# Antibody variants against a Bacillus ArsR/SmtB family transcription factor

The target is a Bacillus metalloregulator of the ArsR/SmtB family.

Target sequence: MKEMYEEITEVLKVLAHPIRLSLVEIMRKKGPTNATTMYGNLQMPQSTISRHLFKLRVAKIITGTRKGLEVFYEITENRTKAILSSLI

Starting antibody Fv: VH: QVQLVQSGAEVKKPGASVKVSCKASGYTFTSYYINWVRQAPGQGLEWMGDIDARDGYTQYDKKFQGRVTMTRDTSISTAYMELSRLRSDDTAVYYCARFVGYKKLKNYLDVWGQGTTVTVSS VL: DIQMTQSPSFLSASVGDRVTITCRASQGINNVLAWYQQKPEKAPKRLIYAASNLESGVPSRFSGSGSGTEFTLTISSLQPEDFATYYCQQLKSTPLTFGQGTKLEIK

The predicted pose of the binder on its target:
Amino acid sequence: MKEMYEEITEVLKVLAHPIRLSLVEIMRKKGPTNATTMYGNLQMPQSTISRHLFKLRVAKIITGTRKGLEVFYEITENRTKAILSSLI
Amino acid sequence: QVQLVQSGAEVKKPGASVKVSCKASGYTFTSYYINWVRQAPGQGLEWMGDIDARDGYTQYDKKFQGRVTMTRDTSISTAYMELSRLRSDDTAVYYCARFVGYKKLKNYLDVWGQGTTVTVSS
Amino acid sequence: DIQMTQSPSFLSASVGDRVTITCRASQGINNVLAWYQQKPEKAPKRLIYAASNLESGVPSRFSGSGSGTEFTLTISSLQPEDFATYYCQQLKSTPLTFGQGTKLEIK
């Protein structure tokens, strides 16, 4: 009970940024997504996108999988998908 | 309406510092980055850096690294740009701007402050 | 750093003319590019984002195209209020560099 609330709180804290919400919504809609798609969708610098992807990855909300020369990101935290579908 | 209002014109001597303020209204300040752009007389636009209004994280053009500090105060929805060790070639109009390139965010339009003229002269 | 080179630097044209301004990036920037209009003593105003998307309230005579390293802004039939300086800006990589500008003057 308390451990579950602590986990959910950390997920919510990391999702509490419009850029990070936008990134996970792209991944929710398209599935595994490379960085180029995210840059084009958000019209933001690589350094900015990378910083927010890093925050999501450290929180274990997403994972990156290397496929050739590209990294594809996808949501691994199921509660994030539920939160997004309820709010968006 | 969405608005960025900057502090007034400044006249400085070489070696001094200047701090320009940029007050946001009409939108959620912490949801967007603030960018700083300057324009010397008769010259083009030059990006200086940006700040994430939520957590204060900054990125600077290396040309200004070590002389520029960008901050914000979320309690008054205000961003600041401070430029130190001023030189005559720092004479310019300094703009703050909110760049938004993602239509799904509300208030996705770009917004620019009116500009702050900083004159550096002996 | 990514350099943005505009051409021409100056352009003289008449009302009703078709005008094209070109912007070249020193590295690929995909479509992460905006176009701005600036009138004297005013802040810039964004016309185009994502290389080709027209900003709300901008007249349809403005259009943008291109991707990668080559981009164009086109004004299909020049109006008196279009005489201004135009800038491109890449937003893919910091520093978020602008082109040097194209001053569009009345003939």
């Amino acid at each position: 009970m308390k451990e579950m609330y602590e986990e959910i709180t950390e997920v919510l804290k990391v999702l509490a940024h419009p850029i990070r919400l936008s990134l996970v919504e792209i991944m929710r809609k398209k599935g595994p997504t490379n960085a180029t798609t995210m840059y084009g969708n958000l019209q933001m610098p690589q350094s900015t996108i990378s910083r927010h992807l890093f925050k999501l990855r450290v929180a274990k909300i997403i994972t990156g999988t290397r496929k050739g020369l590209e990294v594809f990101y996808e949501i691994t935290e199921n509660r994030t998908k539920a939160i997004l579908s309820s709010l968006i | 309406q969405v608005q960025l209002v900057q502090s007034g014109a400044e006249v400085k001597k070489p070696g001094a510092s200047v701090k320009v303020s940029c007050k946001a209204s009409g939108y959620t300040f912490t949801s967007y980055y603030i960018n700083w752009v300057r324009q010397a007389p008769g010259q083009g636009l030059e990006w200086m850096g940006d700040i994430d209004a939520r957590d204060g994280y900054t990125q600077y053009d290396k040309k200004f690294q070590g002389r520029v500090t960008m901050t914000r105060d979320t309690s008054i929805s205000t961003a600041y740009m401070e430029l130190s060790r001023l030189r005559s070639d720092d004479t310019a109009v300094y703009y703050c701007a909110r760049f938004v390139g993602y239509k799904k965010l509300k208030n996705y339009l770009d917004v620019w402050g009116q500009g702050t003229t900083v004159t550096v002269s002996s | 750093d990514i350099q943005m080179t505009q051409s021409p630097s100056f352009l003289s044209a008449s009302v009703g003319d078709r005008v094209t301004i070109t912007c070249r990036a020193s590295q690929g920037i995909n479509n992460v590019l905006a176009w701005y209009q600036q009138k004297p003593e005013k802040a810039p105003k964004r016309l185009i984002y994502a290389a080709s998307n027209l900003e709300s309230g901008v007249p349809s005579r403005f259009s943008g195209s291109g991707s990668g390293t080559e981009f164009t802004l086109t004004i299909s039939s020049l109006q008196p209020e279009d005489f201004a300086t135009y800038y491109c800006q890449q937003l893919k990589s910091t520093p978020l560099t602008f082109g040097q500008g194209t001053k569009l003057e009345i003939k």

Every structure and every effect on binding described here is computed, not measured. Numbering is sequential along each chain; antibody residues are marked HC (heavy) or LC (light), and unmarked residues belong to the target.

## The heavy-chain loops

The first round, HC S31F, is predicted to be helpful. The serine in CDR-H1 only grazes target P18, whereas phenylalanine packs against it. An aromatic ring is a good partner for proline, and the added nonpolar contact probably contributes. In CDR-H2, HC D55 gains a salt bridge to K55, although HC R54 now lies near the similarly charged R20. This variant becomes the reference, the best design so far, on which the next mutation is made.

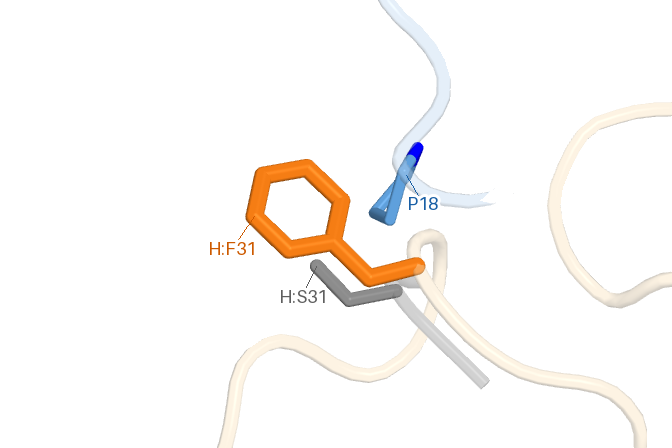
HC S31F beside target P18, with the old side chain in gray, the new one in orange and the target in blue. Throughout, dashed lines are the polar contacts of just the one model drawn; only those that persist from model to model count as bonds in the text.

HC G101L, in CDR-H3, gives a poorer predicted binder. Glycine sits loosely against N41, L42 and Q43, and leucine, for all its size, only brushes L42 and M44. The neighbouring HC Y102 also stops packing against L42. The extra bulk seems to buy no useful contact, and the reference keeps glycine.

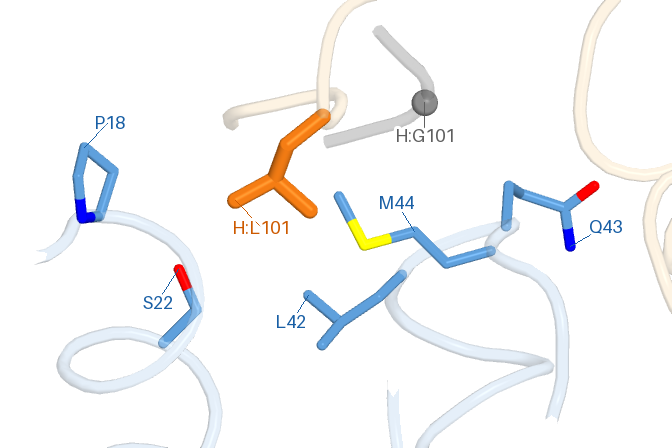
HC G101L with target P18, S22, L42, Q43 and M44.

In CDR-H2, HC Y57R is expected to reduce affinity. Tyrosine lies against target R51, a natural pairing of an aromatic ring with a cation. Arginine still packs there but brings positive charge next to positive charge, the likely source of the penalty. HC D52 also loses its hydrogen bond to H17. Tyrosine stays.

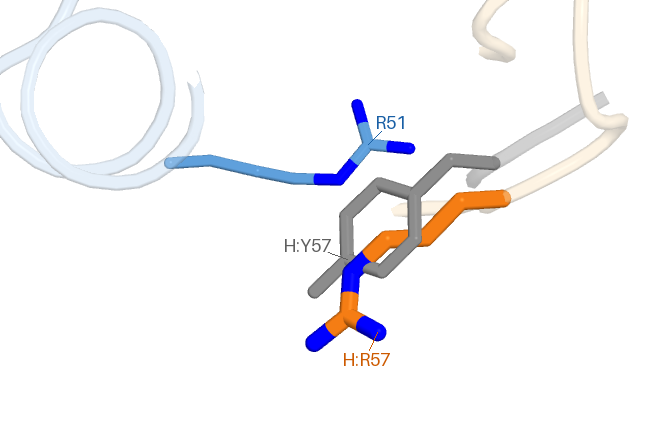
HC Y57R next to target R51.

HC Q59L, further along the same loop, is predicted to be harmful. Glutamine hydrogen-bonds to S47 and T48 on a target helix, while leucine can bond to neither and hardly reaches S47. The bond from HC D52 to H17 goes here too. These hydroxyl-bearing target residues appear to prefer a polar partner, and glutamine is retained.

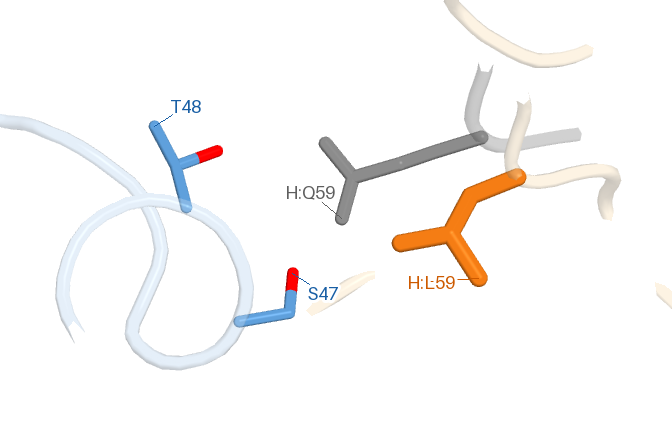
HC Q59L with target S47 and T48.

## Around target Y39 to Q46

LC V32Y, in CDR-L1, is expected to hurt badly. Valine rests against Y39 and Q43. Tyrosine keeps Y39 and reaches G40, packing there and bonding to its backbone, but gives up Q43. LC N31 loses a backbone hydrogen bond to Q43, and across the interface HC D55 loses its bridge to K55 while HC R54 parts from R20. Such distant changes suggest that the large ring shifts the whole antibody on the target. The mutation is dropped.

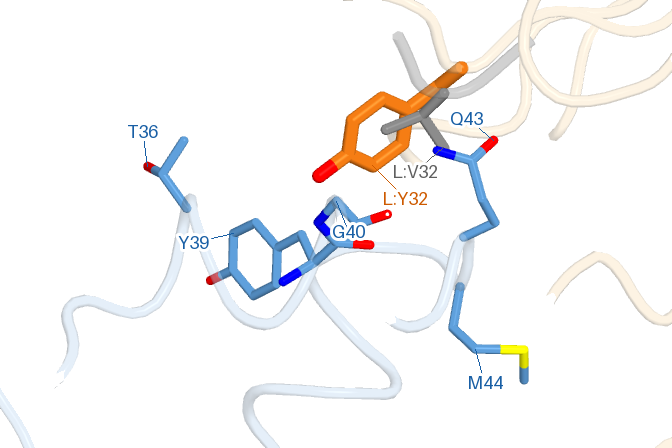
LC V32Y among target T36, Y39, G40, Q43 and M44.

Back in CDR-H3, HC G101N is predicted to be harmless, with no gain to carry forward. Asparagine trades glycine's glancing contacts for no stable contact at all, and HC Y102 moves its packing from L42 to P18. Since that L42 contact is lost with both asparagine and leucine, its loss alone cannot explain why leucine fares worse.

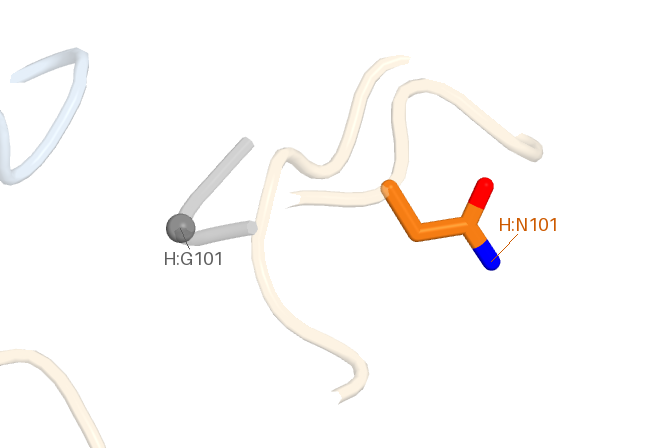
HC G101N, with the old binder superimposed on the new pose and no target residue near enough to draw.

The round with LC K92Y leaves expected affinity about the same. In CDR-L3, both residues pack against Y39 and Q46 and make a main-chain hydrogen bond with the Q46 backbone. Tyrosine adds another bond to Q46, LC N30 bonds to the backbone of T36, and HC R54 moves away from R20, all without net benefit. What the two residues share may be what counts here, and lysine remains.

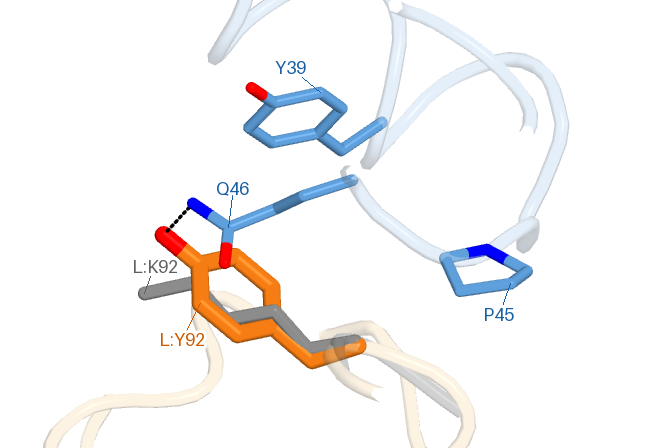
LC K92Y with target Y39, P45 and Q46.

## CDR-H2 opposite H17 and R20

HC R54E is expected to enhance affinity. Arginine packs against H17 and bonds to the A16 backbone, but sits close to the positive R20. Glutamate preserves the H17 packing and forms salt bridges with R20 and K55. Turning repulsion into attraction apparently outweighs the lost hydrogen bonds: the one to A16, and those from HC Y33 to H52, HC D52 to H17 and HC Q59 to T48. The reference is now HC S31F/R54E.

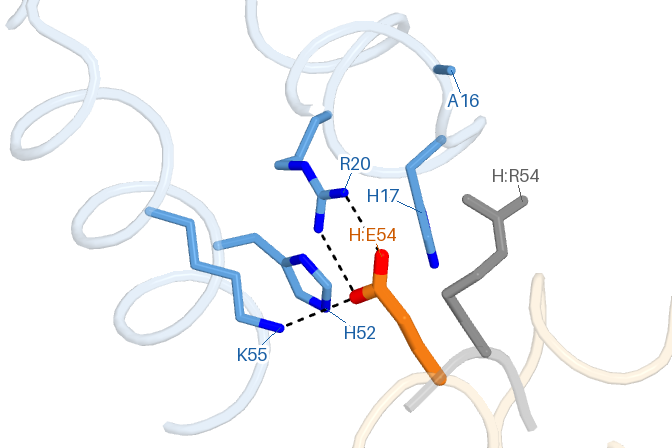
HC R54E with target A16, H17, R20, H52 and K55.

## The light chain over Q43 and P45

With LC L96Y, the antibody is a much poorer predicted binder. Leucine in CDR-L3 packs against P45; tyrosine does too, and adds a hydrogen bond to S47. Elsewhere, new contacts link HC F31 to H17, HC D52 to K55 and LC Y49 to Q43. However, HC Y33 comes off I19, HC E54 comes off H17, and LC N31 loses its bond to Q43. Making room for the ring seems to disturb both chains, and leucine is kept.

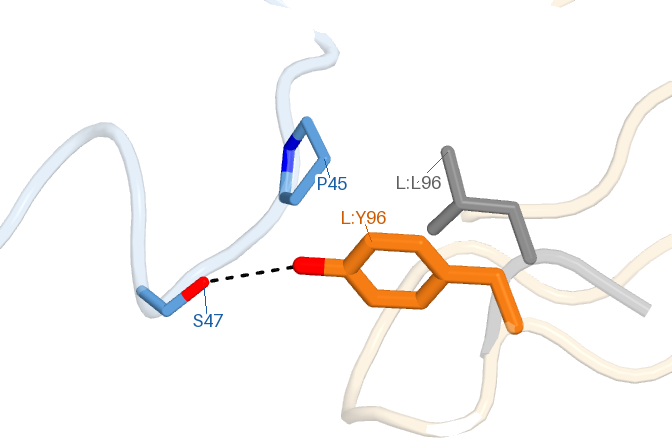
LC L96Y beside target P45 and S47.

LC V32F is predicted to be harmful. In the current reference, valine packs only against Q43, and phenylalanine extends that contact to Y39 and G40. In exchange, the LC A50 backbone loses its hydrogen bond to Q43, and HC Y33 and HC E54 again separate from I19 and H17. A broader local contact probably comes at the cost of the overall fit, so the reference is unchanged.

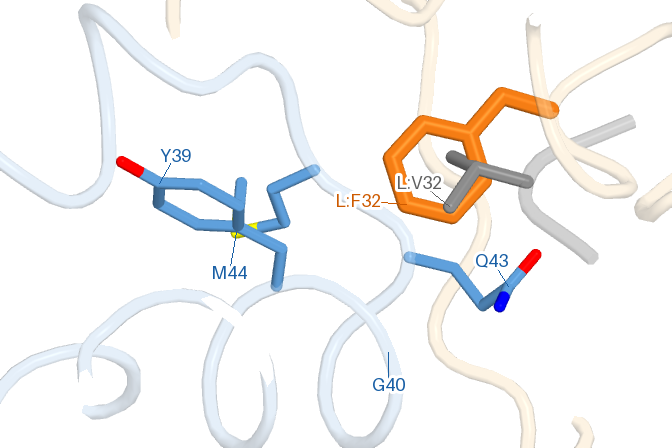
LC V32F with target Y39, G40, Q43 and M44.

LC V32Y, now on the HC S31F/R54E background, is again expected to hurt, though less severely. Tyrosine leaves Q43 to pack against Y39 and G40 and bond to their backbones, with the same losses elsewhere as phenylalanine. New packing of HC L105 on P18 does not compensate. The ring is unfavourable with or without a hydroxyl, which points to size as the problem. Valine stays.

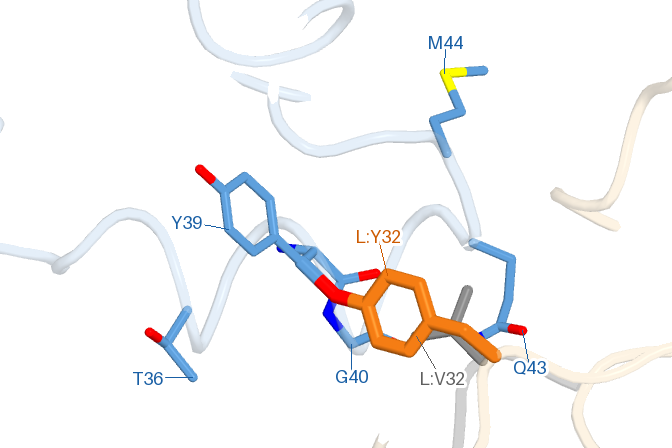
LC V32Y on this background, with target T36, Y39, G40, Q43 and M44.

## Target R51 and the L42 to P45 segment

HC D52T, in CDR-H2, is predicted to be harmless. Aspartate's salt bridge with R51 becomes a hydrogen bond from threonine, while HC Y33 gains packing on M44 and HC Y102 on I26 and N41. The charge may be dispensable because the loop also carries the acidic HC E54 and HC D55. With no clear gain, aspartate is retained.

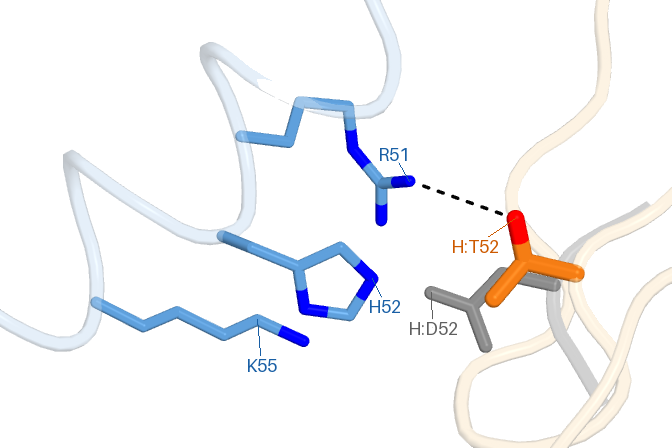
HC D52T with target R51, H52 and K55.

LC L91R, in CDR-L3, yields a better predicted binder. Its own contacts do not explain why, since leucine and arginine both merely skim Q43, M44 and P45. The effect may be indirect: HC Y33 recovers its hydrogen bond to H52, and the main chain of HC Y102 gains one with the backbone of L42. LC L91R joins HC S31F/R54E in the reference.

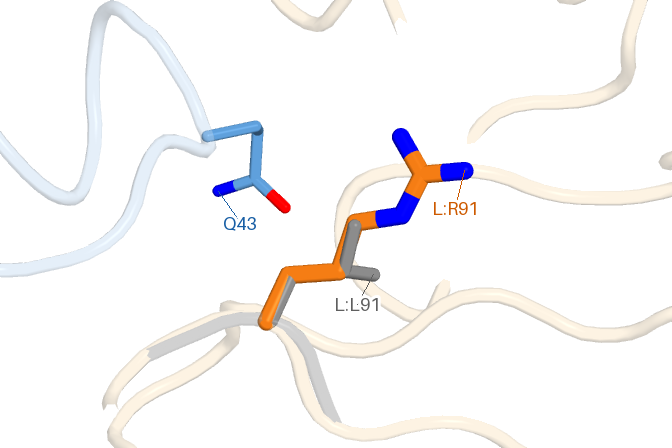
LC L91R near target Q43.

HC Y102F is expected neither to help nor to hurt. The CDR-H3 tyrosine contributes its backbone bond with L42, whereas phenylalanine instead settles against P18, I19, L42 and M44. That nonpolar patch suits a ring without a hydroxyl, and the packing plausibly offsets the lost bond. The reference keeps tyrosine.

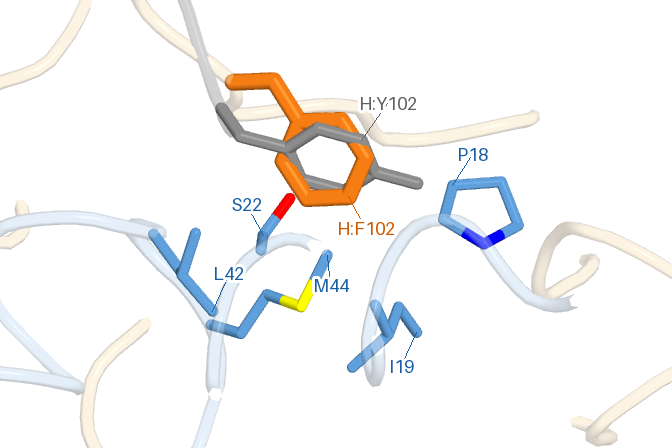
HC Y102F with target P18, I19, S22, L42 and M44.

In CDR-L2, LC A50L is expected to reduce affinity. Alanine packs against Q43 and bonds to it through its backbone; leucine retains only the packing. Q43 also loses LC N31 and bonds instead with HC G101, LC L33 and LC R46, while the link between HC Y102 and L42 breaks. The larger side chain seems to push Q43 into a less favourable arrangement, and alanine is kept.

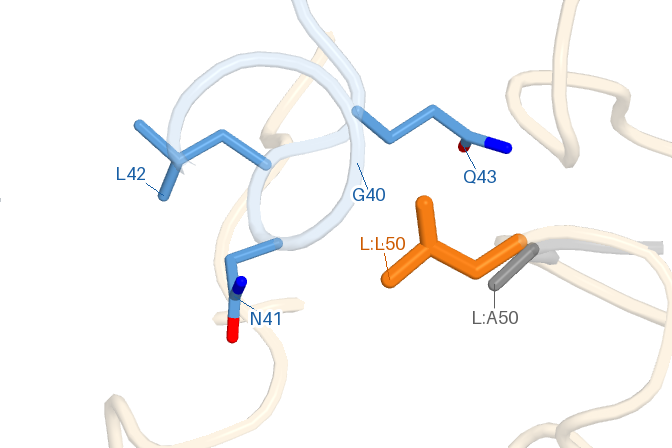
LC A50L alongside target G40, N41, L42 and Q43.

## CDR-H2 opposite R51 and K55

HC D55W is predicted to be very harmful. Aspartate forms salt bridges with both R51 and K55, while tryptophan only leans on K55. HC Y33 loses I19 and H52, and HC E54 loses H17, although HC F31 picks up packing there. Lost charge pairing and added bulk could both contribute, and this round cannot separate them. Aspartate stays.

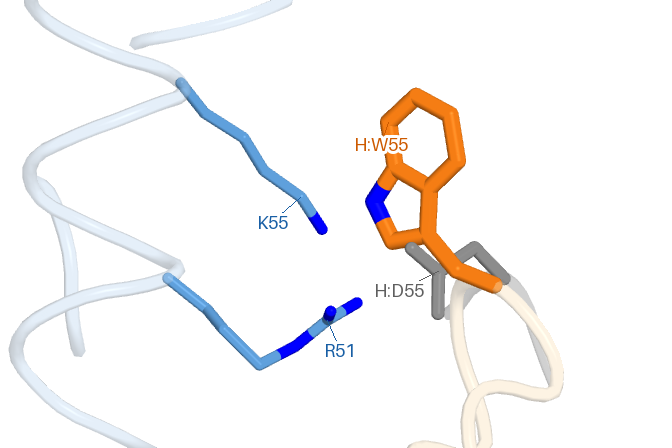
HC D55W with target R51 and K55.

HC D52N makes little difference to predicted affinity and is not carried forward. Asparagine gives up the R51 salt bridge and makes only faint contact with H52 and K55. HC Y33 loses its bond to R51, while HC Q59 regains its bond to T48. As with threonine, a small neutral polar residue appears sufficient here.

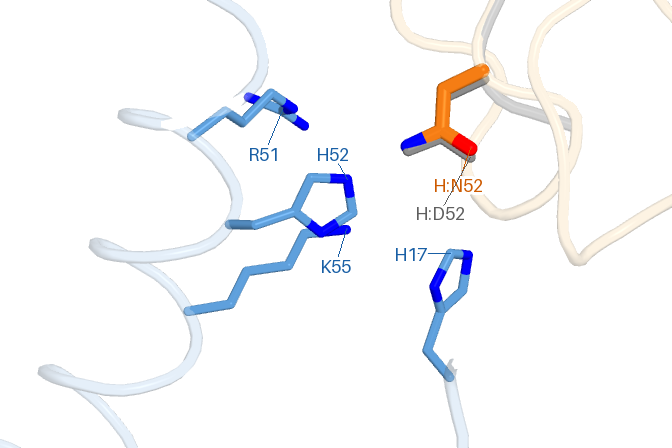
HC D52N with target H17, R51, H52 and K55.

## The interface as a whole

The best design of the series carries HC S31F/R54E and LC L91R. It is a far better predicted binder than the starting antibody, and its interface is modelled with confidence.

Its sequence: VH: QVQLVQSGAEVKKPGASVKVSCKASGYTFTFYYINWVRQAPGQGLEWMGDIDAEDGYTQYDKKFQGRVTMTRDTSISTAYMELSRLRSDDTAVYYCARFVGYKKLKNYLDVWGQGTTVTVSS VL: DIQMTQSPSFLSASVGDRVTITCRASQGINNVLAWYQQKPEKAPKRLIYAASNLESGVPSRFSGSGSGTEFTLTISSLQPEDFATYYCQQRKSTPLTFGQGTKLEIK

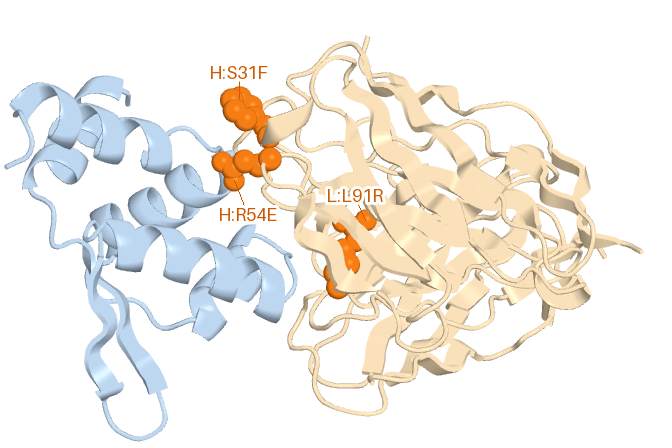
The final complex, with the target in pale blue, the antibody in pale orange and the side chains that differ from the start as orange spheres.

The predictions favour acidic side chains facing the target's basic R20, R51 and K55, particularly glutamate at HC 54 and aspartate at HC 55. With those present, HC 52 tolerates threonine or asparagine. Aromatic residues suit the surrounding surface: HC F31 on P18, HC Y57 on R51, and HC Y33 packing against I19 and T48 while bonding to R51 and H52. Near S47, HC 59 does better with a hydrogen-bonding glutamine than with leucine, and HC 102 accepts either tyrosine or phenylalanine.

Along Q43 to Q46, the predictions favour a close fit with modest side chains: LC V32 and LC A50 around Q43, LC N31 bonding to it, and LC T94 and LC L96 on P45. LC 92 holds Q46 through its backbone as either lysine or tyrosine, and arginine is preferred to leucine at LC 91, perhaps indirectly. They disfavour arginine at HC 54 or HC 57, tryptophan at HC 55, leucine at HC 101, and larger residues at LC 32, LC 50 or LC 96, where added bulk tends to cost contacts elsewhere in the interface.